Designing a minibinder against a bacterial DUF4359 protein

A glutamine sits in a loop of our target, a bacterial DUF4359 domain-containing protein, offering hydrogen bonds beside an aromatic neighbor. Nearby helices present a largely hydrophobic face. Every structure here is modeled, so read each effect on binding as a prediction, not a measurement.

The target sequence: MESSWLPPRFSLGKMSFLATFGATSFACLGAAMAITNPTPAAYSRYATHQLTQYAQSNICAEAPTAFGLKEECRSLLKSNQPEIQSFIMSHTDRRNFFFFSVYTTDLAIASFLPSYQLQTIGLFQGFYVVRMEQ

The starting 91-residue binder: DIIIAIQLILFIITYLIIQYLIKQKKQQKKQNGQDEDEDEFELLIDAFSDDYYYNDDDFYEEDPNARLRRFLIHIIAILLIINALIGLIFA

This is the structural model for those sequences.
Amino acid sequence: MESSWLPPRFSLGKMSFLATFGATSFACLGAAMAITNPTPAAYSRYATHQLTQYAQSNICAEAPTAFGLKEECRSLLKSNQPEIQSFIMSHTDRRNFFFFSVYTTDLAIASFLPSYQLQTIGLFQGFYVVRMEQ
Amino acid sequence: DIIIAIQLILFIITYLIIQYLIKQKKQQKKQNGQDEDEDEFELLIDAFSDDYYYNDDDFYEEDPNARLRRFLIHIIAILLIINALIGLIFA
């Protein structure tokens, strides 16, 4: 074959390598997403940490340091983390989409307090809150 | 040729990050006194499937090794997405 019927920029060999590398990357990405799809237990630990960090920063930080009230508040949060985690687990609905998961958590603590509904996406071992409604 | 070289460089970076994750998981198991003869593929799966972890010393502090592992997994995902997009656009 003395002449090419294709533009010289994209030979059949080069197109094969491009397609192979692209397909391999896509397959690896799919497998990685499925393997790193977080569990409900992982979400409960994440949510407990976020809630207790929020409480420490906004409730305990406002407590007076006199008579150890600030430290008492922090100690109460730390000692009750398992109960907070159990509450979150019981009030969370998980929707598994195989490559990622969506967690819906209802924070309705008491009738006289504002209630919140949080939607969190879990993928790549990470959690990302995408919506917070009252 | 330039496009193929870019794809190859991205794969090399991804491979190096994966080797680092395997090495870190191997050292973690060695320090825990576990069996050291596991296949590198099993070590990789273990590193990727590891759960979210928080240090009991300070209930607000995340384990630095777990944070680093999660960051590297995100970097791997980004590199794979870029490679797949390059292949899709130029294939």
């Amino acid at each position: 074959m003395e002449s090419s019927w294709l533009p010289p920029r994209f030979s059949l060999g080069k197109m094969s390598f491009l397609a192979t590398f692209g397909a391999t990357s896509f397959a690896c990405l799919g497998a990685a997403m499925a393997i790193t799809n977080p569990t409900p237990a992982a979400y409960s630990r994440y949510a407990t940490h976020q809630l207790t960090q929020y409480a420490q920063s906004n409730i305990c930080a406002e407590a007076p340091t006199a008579f150890g009230l600030k430290e008492e508040c922090r100690s109460l949060l730390k000692s009750n983390q398992p109960e907070i985690q159990s509450f979150i687990m019981s009030h969370t609905d998980r929707r598994n989409f195989f490559f990622f998961s969506v967690y819906t958590t209802d924070l309705a603590i008491a009738s006289f307090l504002p209630s919140y509904q949080l939607q969190t996406i879990g993928l790549f071992q990470g959690f990302y809150v995408v919506r917070m409604e009252q | 040729d330039i496009i193929i070289a870019i794809q190859l460089i991205l794969f090399i970076i991804t491979y190096l990050i994966i080797q680092y994750l395997i090495k870190q998981k191997k050292q973690q198991k060695k320090q825990n006194g576990q069996d050291e003869d596991e296949d590198e593929f099993e070590l990789l799966i273990d590193a990727f499937s590891d759960d979210y972890y928080y240090n009991d010393d300070d209930f607000y502090e995340e384990d630095p090794n777990a944070r680093l592992r999660r960051f590297l997994i995100h970097i791997i995902a980004i590199l794979l997405i870029i490679n797949a997009l390059i292949g899709l656009i130029f294939a």

That glutamine is target Q125, next to F124. The binder reaches the site with three helices and a long loop. All mutations are in the binder, and each variant is compared with the incumbent, the best design so far.

What happens with D to E at position 1, E to D at 61 and A to T at 91? Predicted binding is weaker. Binder D1 forms a salt bridge with target K14, while the other two positions hardly reach the target. Every charge is preserved, yet the variant cannot be placed reliably, and the contacts do not say why.

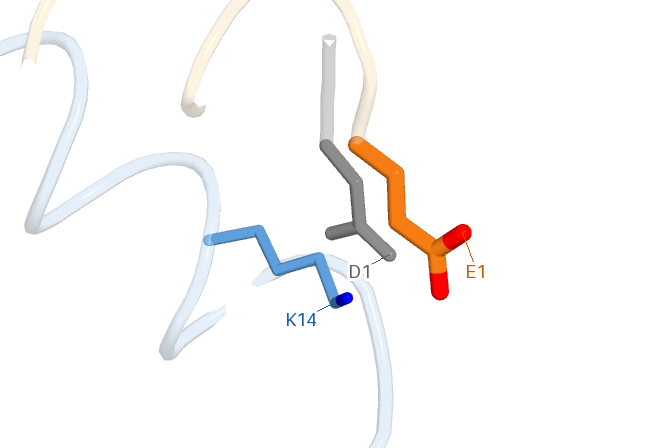
D to E at position 1 beside target K14, with the old side chain gray, the new one orange and target residues blue. Each close-up shows one of several predicted models, with close polar atoms joined by dashes; only those that persist from model to model count as bonds in the text.

How about R to F at position 70 and H to D at 74, in the third helix? The variant is less likely to bind, by the model, and its placement is uncertain. Binder R70 lies against target Q125, while H74 rests on target F124 and hydrogen-bonds to Y128. Aspartate may be too short for that double role, though either mutation could be responsible.

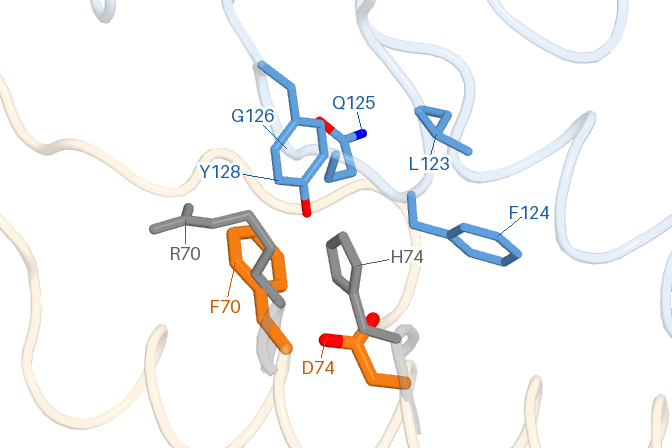
Mutations at positions 70 and 74 near target F124, Q125 and Y128.

Can the binder take I to L at position 3, F to K at 48, Y to V at 52 and A to T at 84? The set is predicted to destabilize the complex greatly, leaving no dependable arrangement. Binder F48 covers target A32, I35 and T36, and Y52 meets target Y46. Putting a charge on that largely nonpolar patch is one plausible cost.

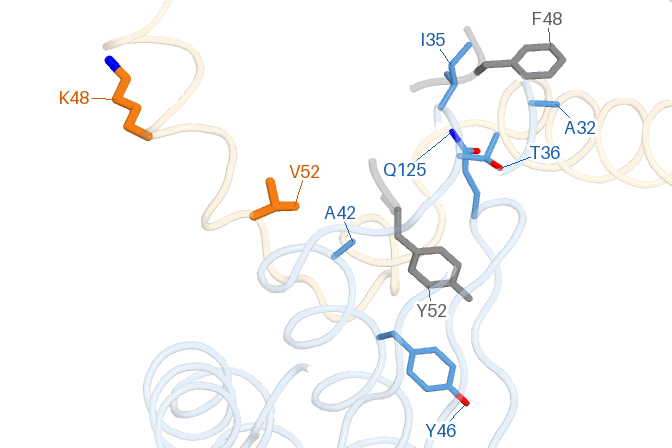
Mutations at positions 48 and 52 near target I35, T36 and Y46, overlaid on the earlier pose.

What about D to P at position 1, F to L at 48, A to L at 77 and A to G at 84? Predicted binding weakens, and the docking becomes doubtful. Proline cannot keep the salt bridge to target K14. Binder A77 and A84 touch target F124 and F26 respectively, so leucine might crowd the first contact and glycine loosen the helix at the second.

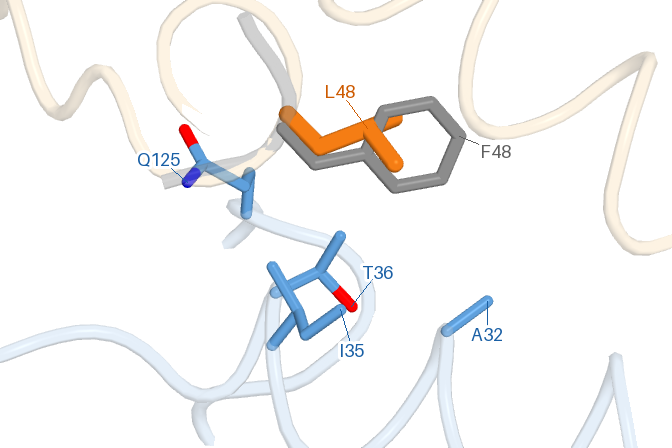
F to L at position 48 beside target A32, I35, T36 and Q125.

Suppose we make G to L at position 87 and A to N at 91? By the model, this variant is far less likely to bind. Binder G87 only grazes target L18 and G22, and A91 grazes M15. Leucine may not fit where the helices pass, but there is no trustworthy structure to confirm it.

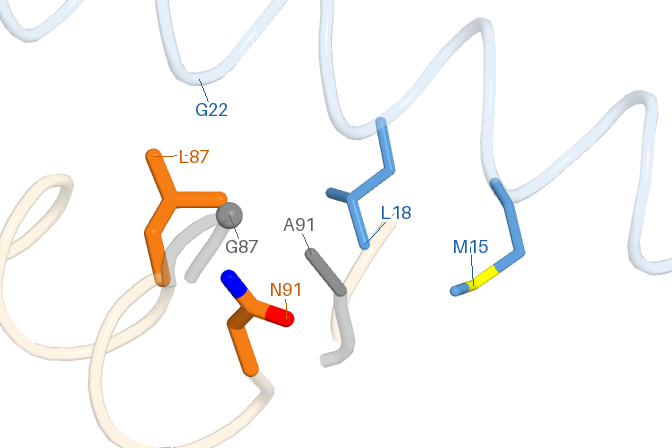
Mutations at positions 87 and 91 near target M15, L18 and G22.

Where do A to K at position 47, F to D at 48, N to A at 83 and A to S at 91 lead? To much weaker predicted binding, with no settled placement. Of these binder residues, only F48 makes substantial contact. Like lysine earlier, aspartate puts a charge where target I35 probably prefers hydrocarbon.

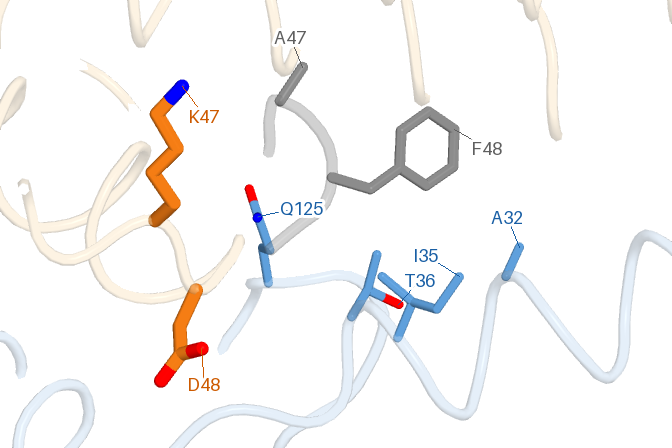
Mutations at positions 47 and 48 near target I35, T36 and Q125, overlaid on the earlier pose.

And I to Y at position 45 with F to L at 48, both in the second helix? Predicted binding is stronger, and this becomes the incumbent. Tyrosine takes over isoleucine's contact with target I35. Leucine gives up target A32 but keeps I35, T36 and the backbone hydrogen bond to Q125, while binder Y52 gains target R45. The pair may cover the patch better. Notice that leucine at 48 also appeared in a losing variant, so its companions matter.

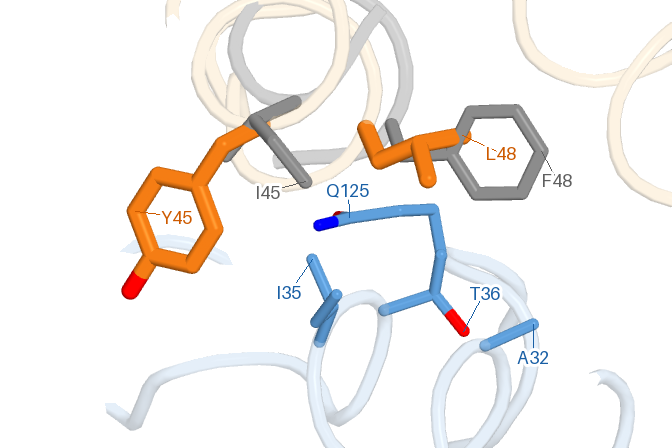
Mutations at positions 45 and 48 near target A32, I35, T36 and Q125.

What do Q to L at position 19 and A to I at 84 do? Predicted binding is essentially unchanged, so the incumbent stays. Position 19 has no lasting target contact either way. Isoleucine at 84 adds target S25 and L29 to alanine's contact with F26, so touching more need not improve a prediction.

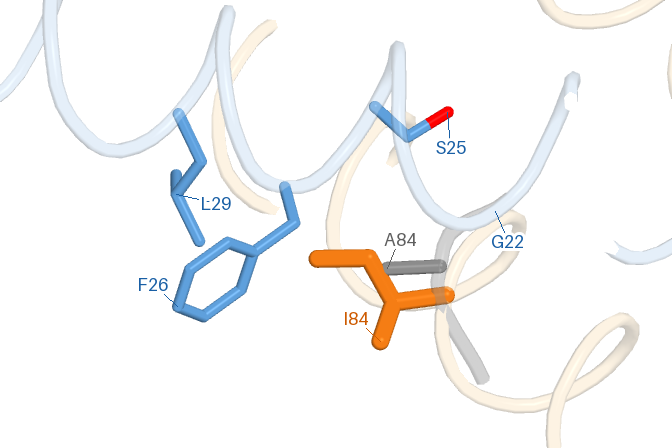
A to I at position 84 beside target S25, F26 and L29.

Now, D to M at position 51 and I to R at 73? These are predicted to destabilize the complex severely, and no clear pose emerges. Binder D51 hydrogen-bonds to target T39 and pairs with R45, a salt bridge methionine cannot make. Binder I73 sits against target T36 and F124, where arginine's charge may be unwelcome.

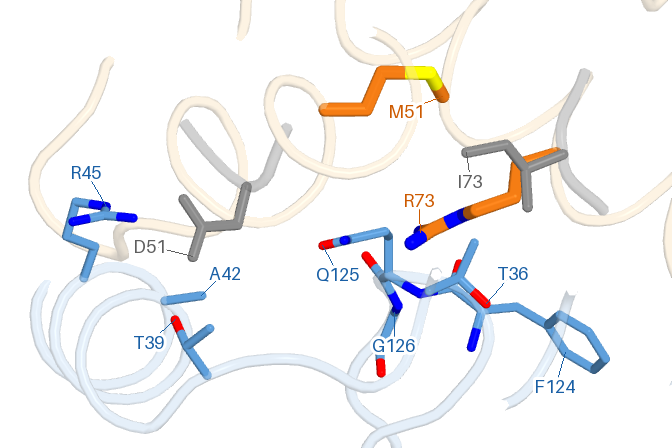
Mutations at positions 51 and 73 near target T36, T39, R45 and F124, overlaid on the earlier pose.

What follows from Y to R at position 52 and A to P at 84? Predicted binding is far weaker, and the arrangement is unresolved. Binder Y52 leans on target R45, which could repel another arginine. Proline, lacking a backbone amide hydrogen, may distort the third helix beside target F26.

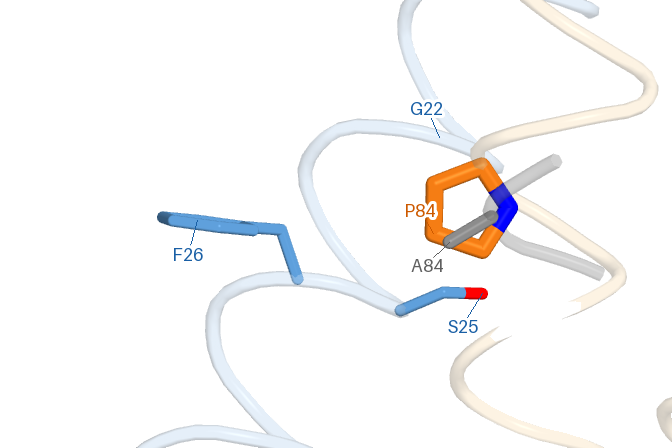
A to P at position 84 beside target G22, S25 and F26.

How does the binder fare with L to F at position 48, F to K at 59, E to T at 61 and H to N at 74? It is much less likely to bind, by the model, which cannot position it confidently. Phenylalanine at 48 served in the starting design, so suspicion falls more on the rings removed: binder F59 against target T48 and Q81, and H74 against target F124.

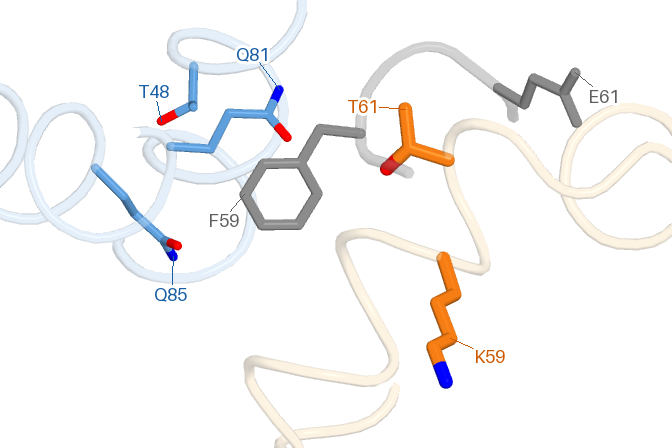
Mutations at positions 59 and 61 near target T48, Q81 and Q85, overlaid on the earlier pose.

Consider I to E at position 3, D to E at 57, H to Y at 74 and L to H at 80: what would you expect? Predicted binding drops sharply, without a credible pose. Binder L80 lies on target S25, C28 and L29, which may suit polar histidine poorly. Tyrosine keeps a ring at 74 but may be too long to reproduce the hydrogen bond to target Y128.

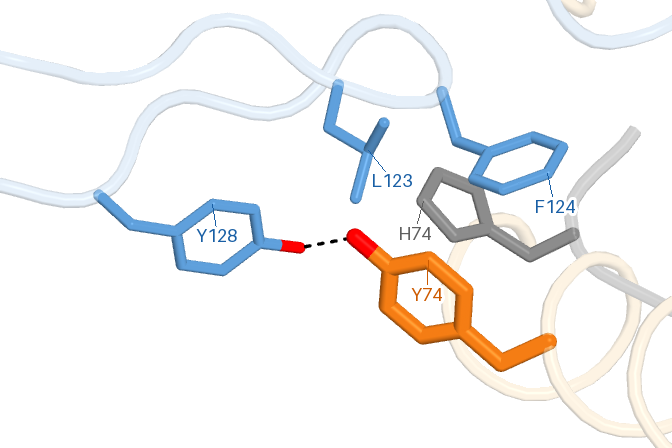
H to Y at position 74 beside target L123, F124 and Y128.

What of F to S at position 59 and L to I at 80? The pair is predicted to destabilize the complex strongly, leaving its geometry uncertain. Serine lacks the bulk to cover target T48 and Q81. Isoleucine branches closer to the backbone than leucine and may fit target C28 and L29 less well. Either could explain the loss.

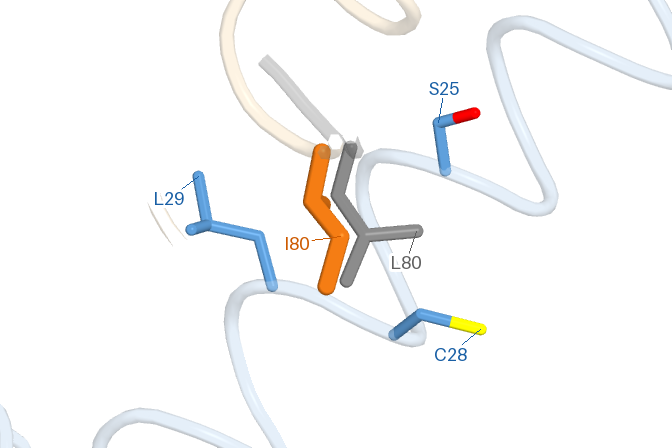
L to I at position 80 beside target S25, C28 and L29.

And Q to L at position 7, F to H at 11, F to S at 59 and H to F at 74? Predicted binding is much weaker, with no reliable docking. Binder Q7 and F11 both touch target F21, and phenylalanine at 74 cannot supply histidine's hydrogen bond. Each variant replacing binder F59 or H74 has lost, though neither was changed alone.

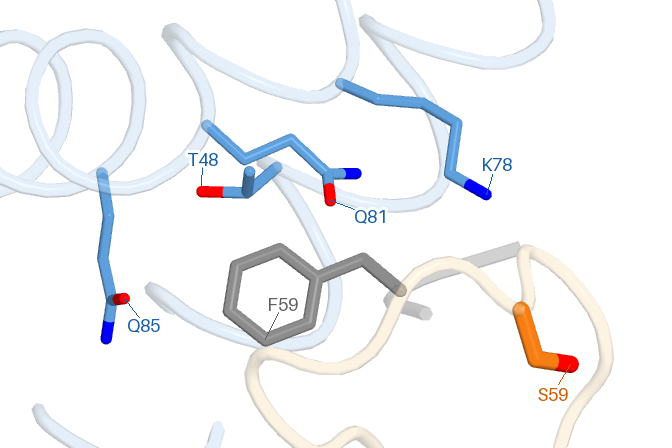
F to S at position 59 near target T48, K78 and Q81, overlaid on the earlier pose.

What comes of I to T at position 4, D to E at 37, A to V at 47 and G to S at 87? This variant is more likely to bind, by the model, and takes over as incumbent. Position 4 shifts from target K14 and L18 to F17 and F21. Serine at 87 hydrogen-bonds to the backbone of target L18 and G22, suggesting that a small polar group suits this approach. Binder V47, Y53 and R69 gain hydrogen bonds to target Q125, and Y53 meets F127, while E37 stays clear of the target. These gains may outweigh the packing lost at binder positions 51, 52 and 84.

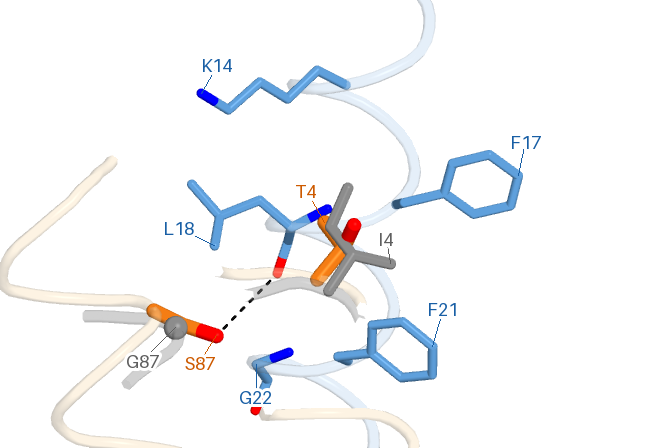
Mutations at positions 4 and 87 near target F17, L18, F21 and G22.

What about F to V at position 11 and Y to L at 60? Predicted binding holds about level, and the incumbent remains. Valine keeps target F21 but loses T24 and S25. Leucine loses target Q56 and K78 but retains the backbone hydrogen bond to H49. A new hydrogen bond from binder N83 to target S25 may compensate.

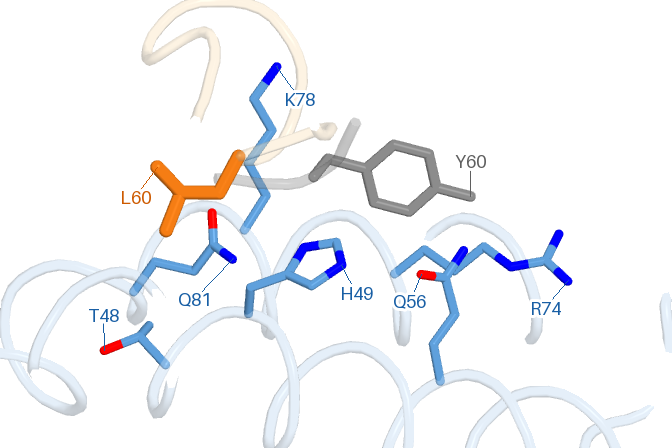
Y to L at position 60 near target H49, Q56 and K78.

How do A to K at position 5, T to I at 14 and Q to E at 34 turn out? They are predicted to stabilize the complex, and all are carried forward. None touches the target consistently, before or after, and a backbone hydrogen bond to target H49 simply passes from binder Y60 to F59. The contacts do not explain the gain.

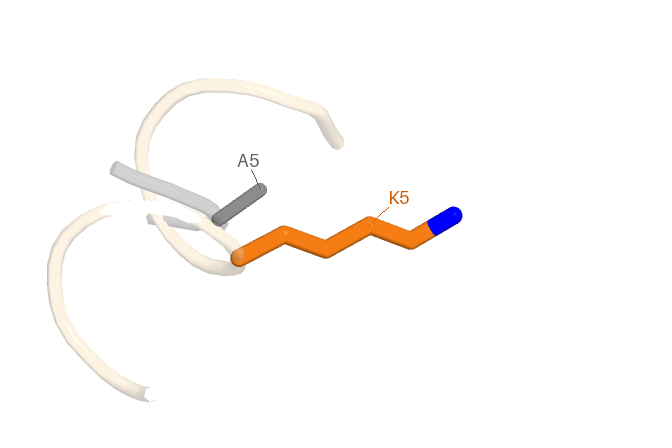
A to K at position 5, with no target residue close enough to draw.

What happens with F to Y at position 11, D to E at 50 and E to G at 61? Predicted binding is weaker, so the incumbent stands. Tyrosine adds hydrogen bonds to target F21 and S25, E50 gains a backbone bond to target Q125, and position 61 still only brushes target H49. But position 11 stops packing against target T24 and S25, and binder Y53 loses its packing with target A42, Q125 and F127. The new bonds apparently do not repay those losses.

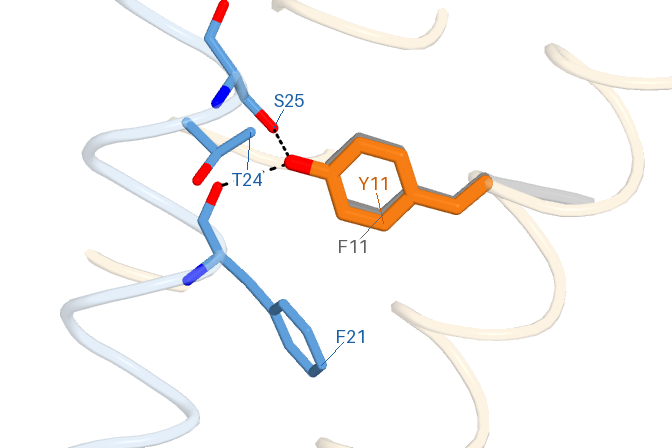
F to Y at position 11 beside target F21, T24 and S25.

The best design therefore combines the mutations at 45 and 48, at 4, 37, 47 and 87, and at 5, 14 and 34. Its predicted binding is far stronger than the starting design's, with a confidently modeled interface.

Its sequence: DIITKIQLILFIIIYLIIQYLIKQKKQQKKQNGEDEEEDEFELLYDVLSDDYYYNDDDFYEEDPNARLRRFLIHIIAILLIINALISLIFA

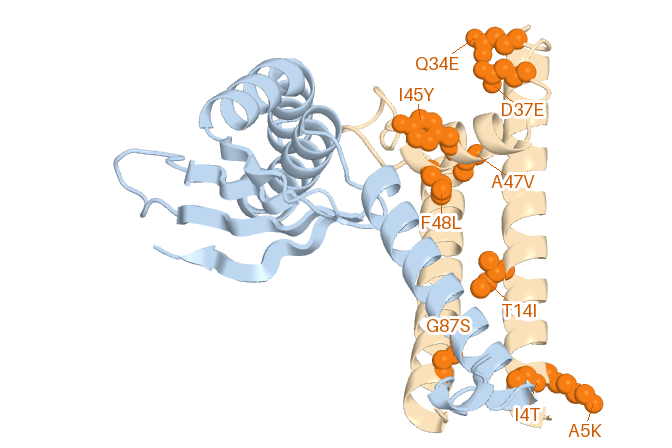
The final complex, with the target pale blue, the binder pale orange and side chains changed from the start as orange spheres.

So what does this target want? The predictions favor hydrophobic cover on its helices: binder Y45 and L48 on target I35, L80 and I81 on target L29, and a nonpolar residue at 11 on target F21. Around target F124 and Q125, they favor nonpolar I73 and A77, with hydrogen bonds to Q125 from R69 and the backbone at 47 and 48. Binder H74 supplies both a ring against target F124 and a bond to Y128. The binder's loop contributes aromatics at 53, 54 and 59, plus D58 paired with target K78, and small, polar S87 reaches the target's backbone.

The predictions disfavor variants with charge at binder positions 48 or 73, arginine at 52, proline at 84, bulk at 87, or replacements for D51, F59, H74 and L80. Because every mutation came with others, these remain inferences about individual positions.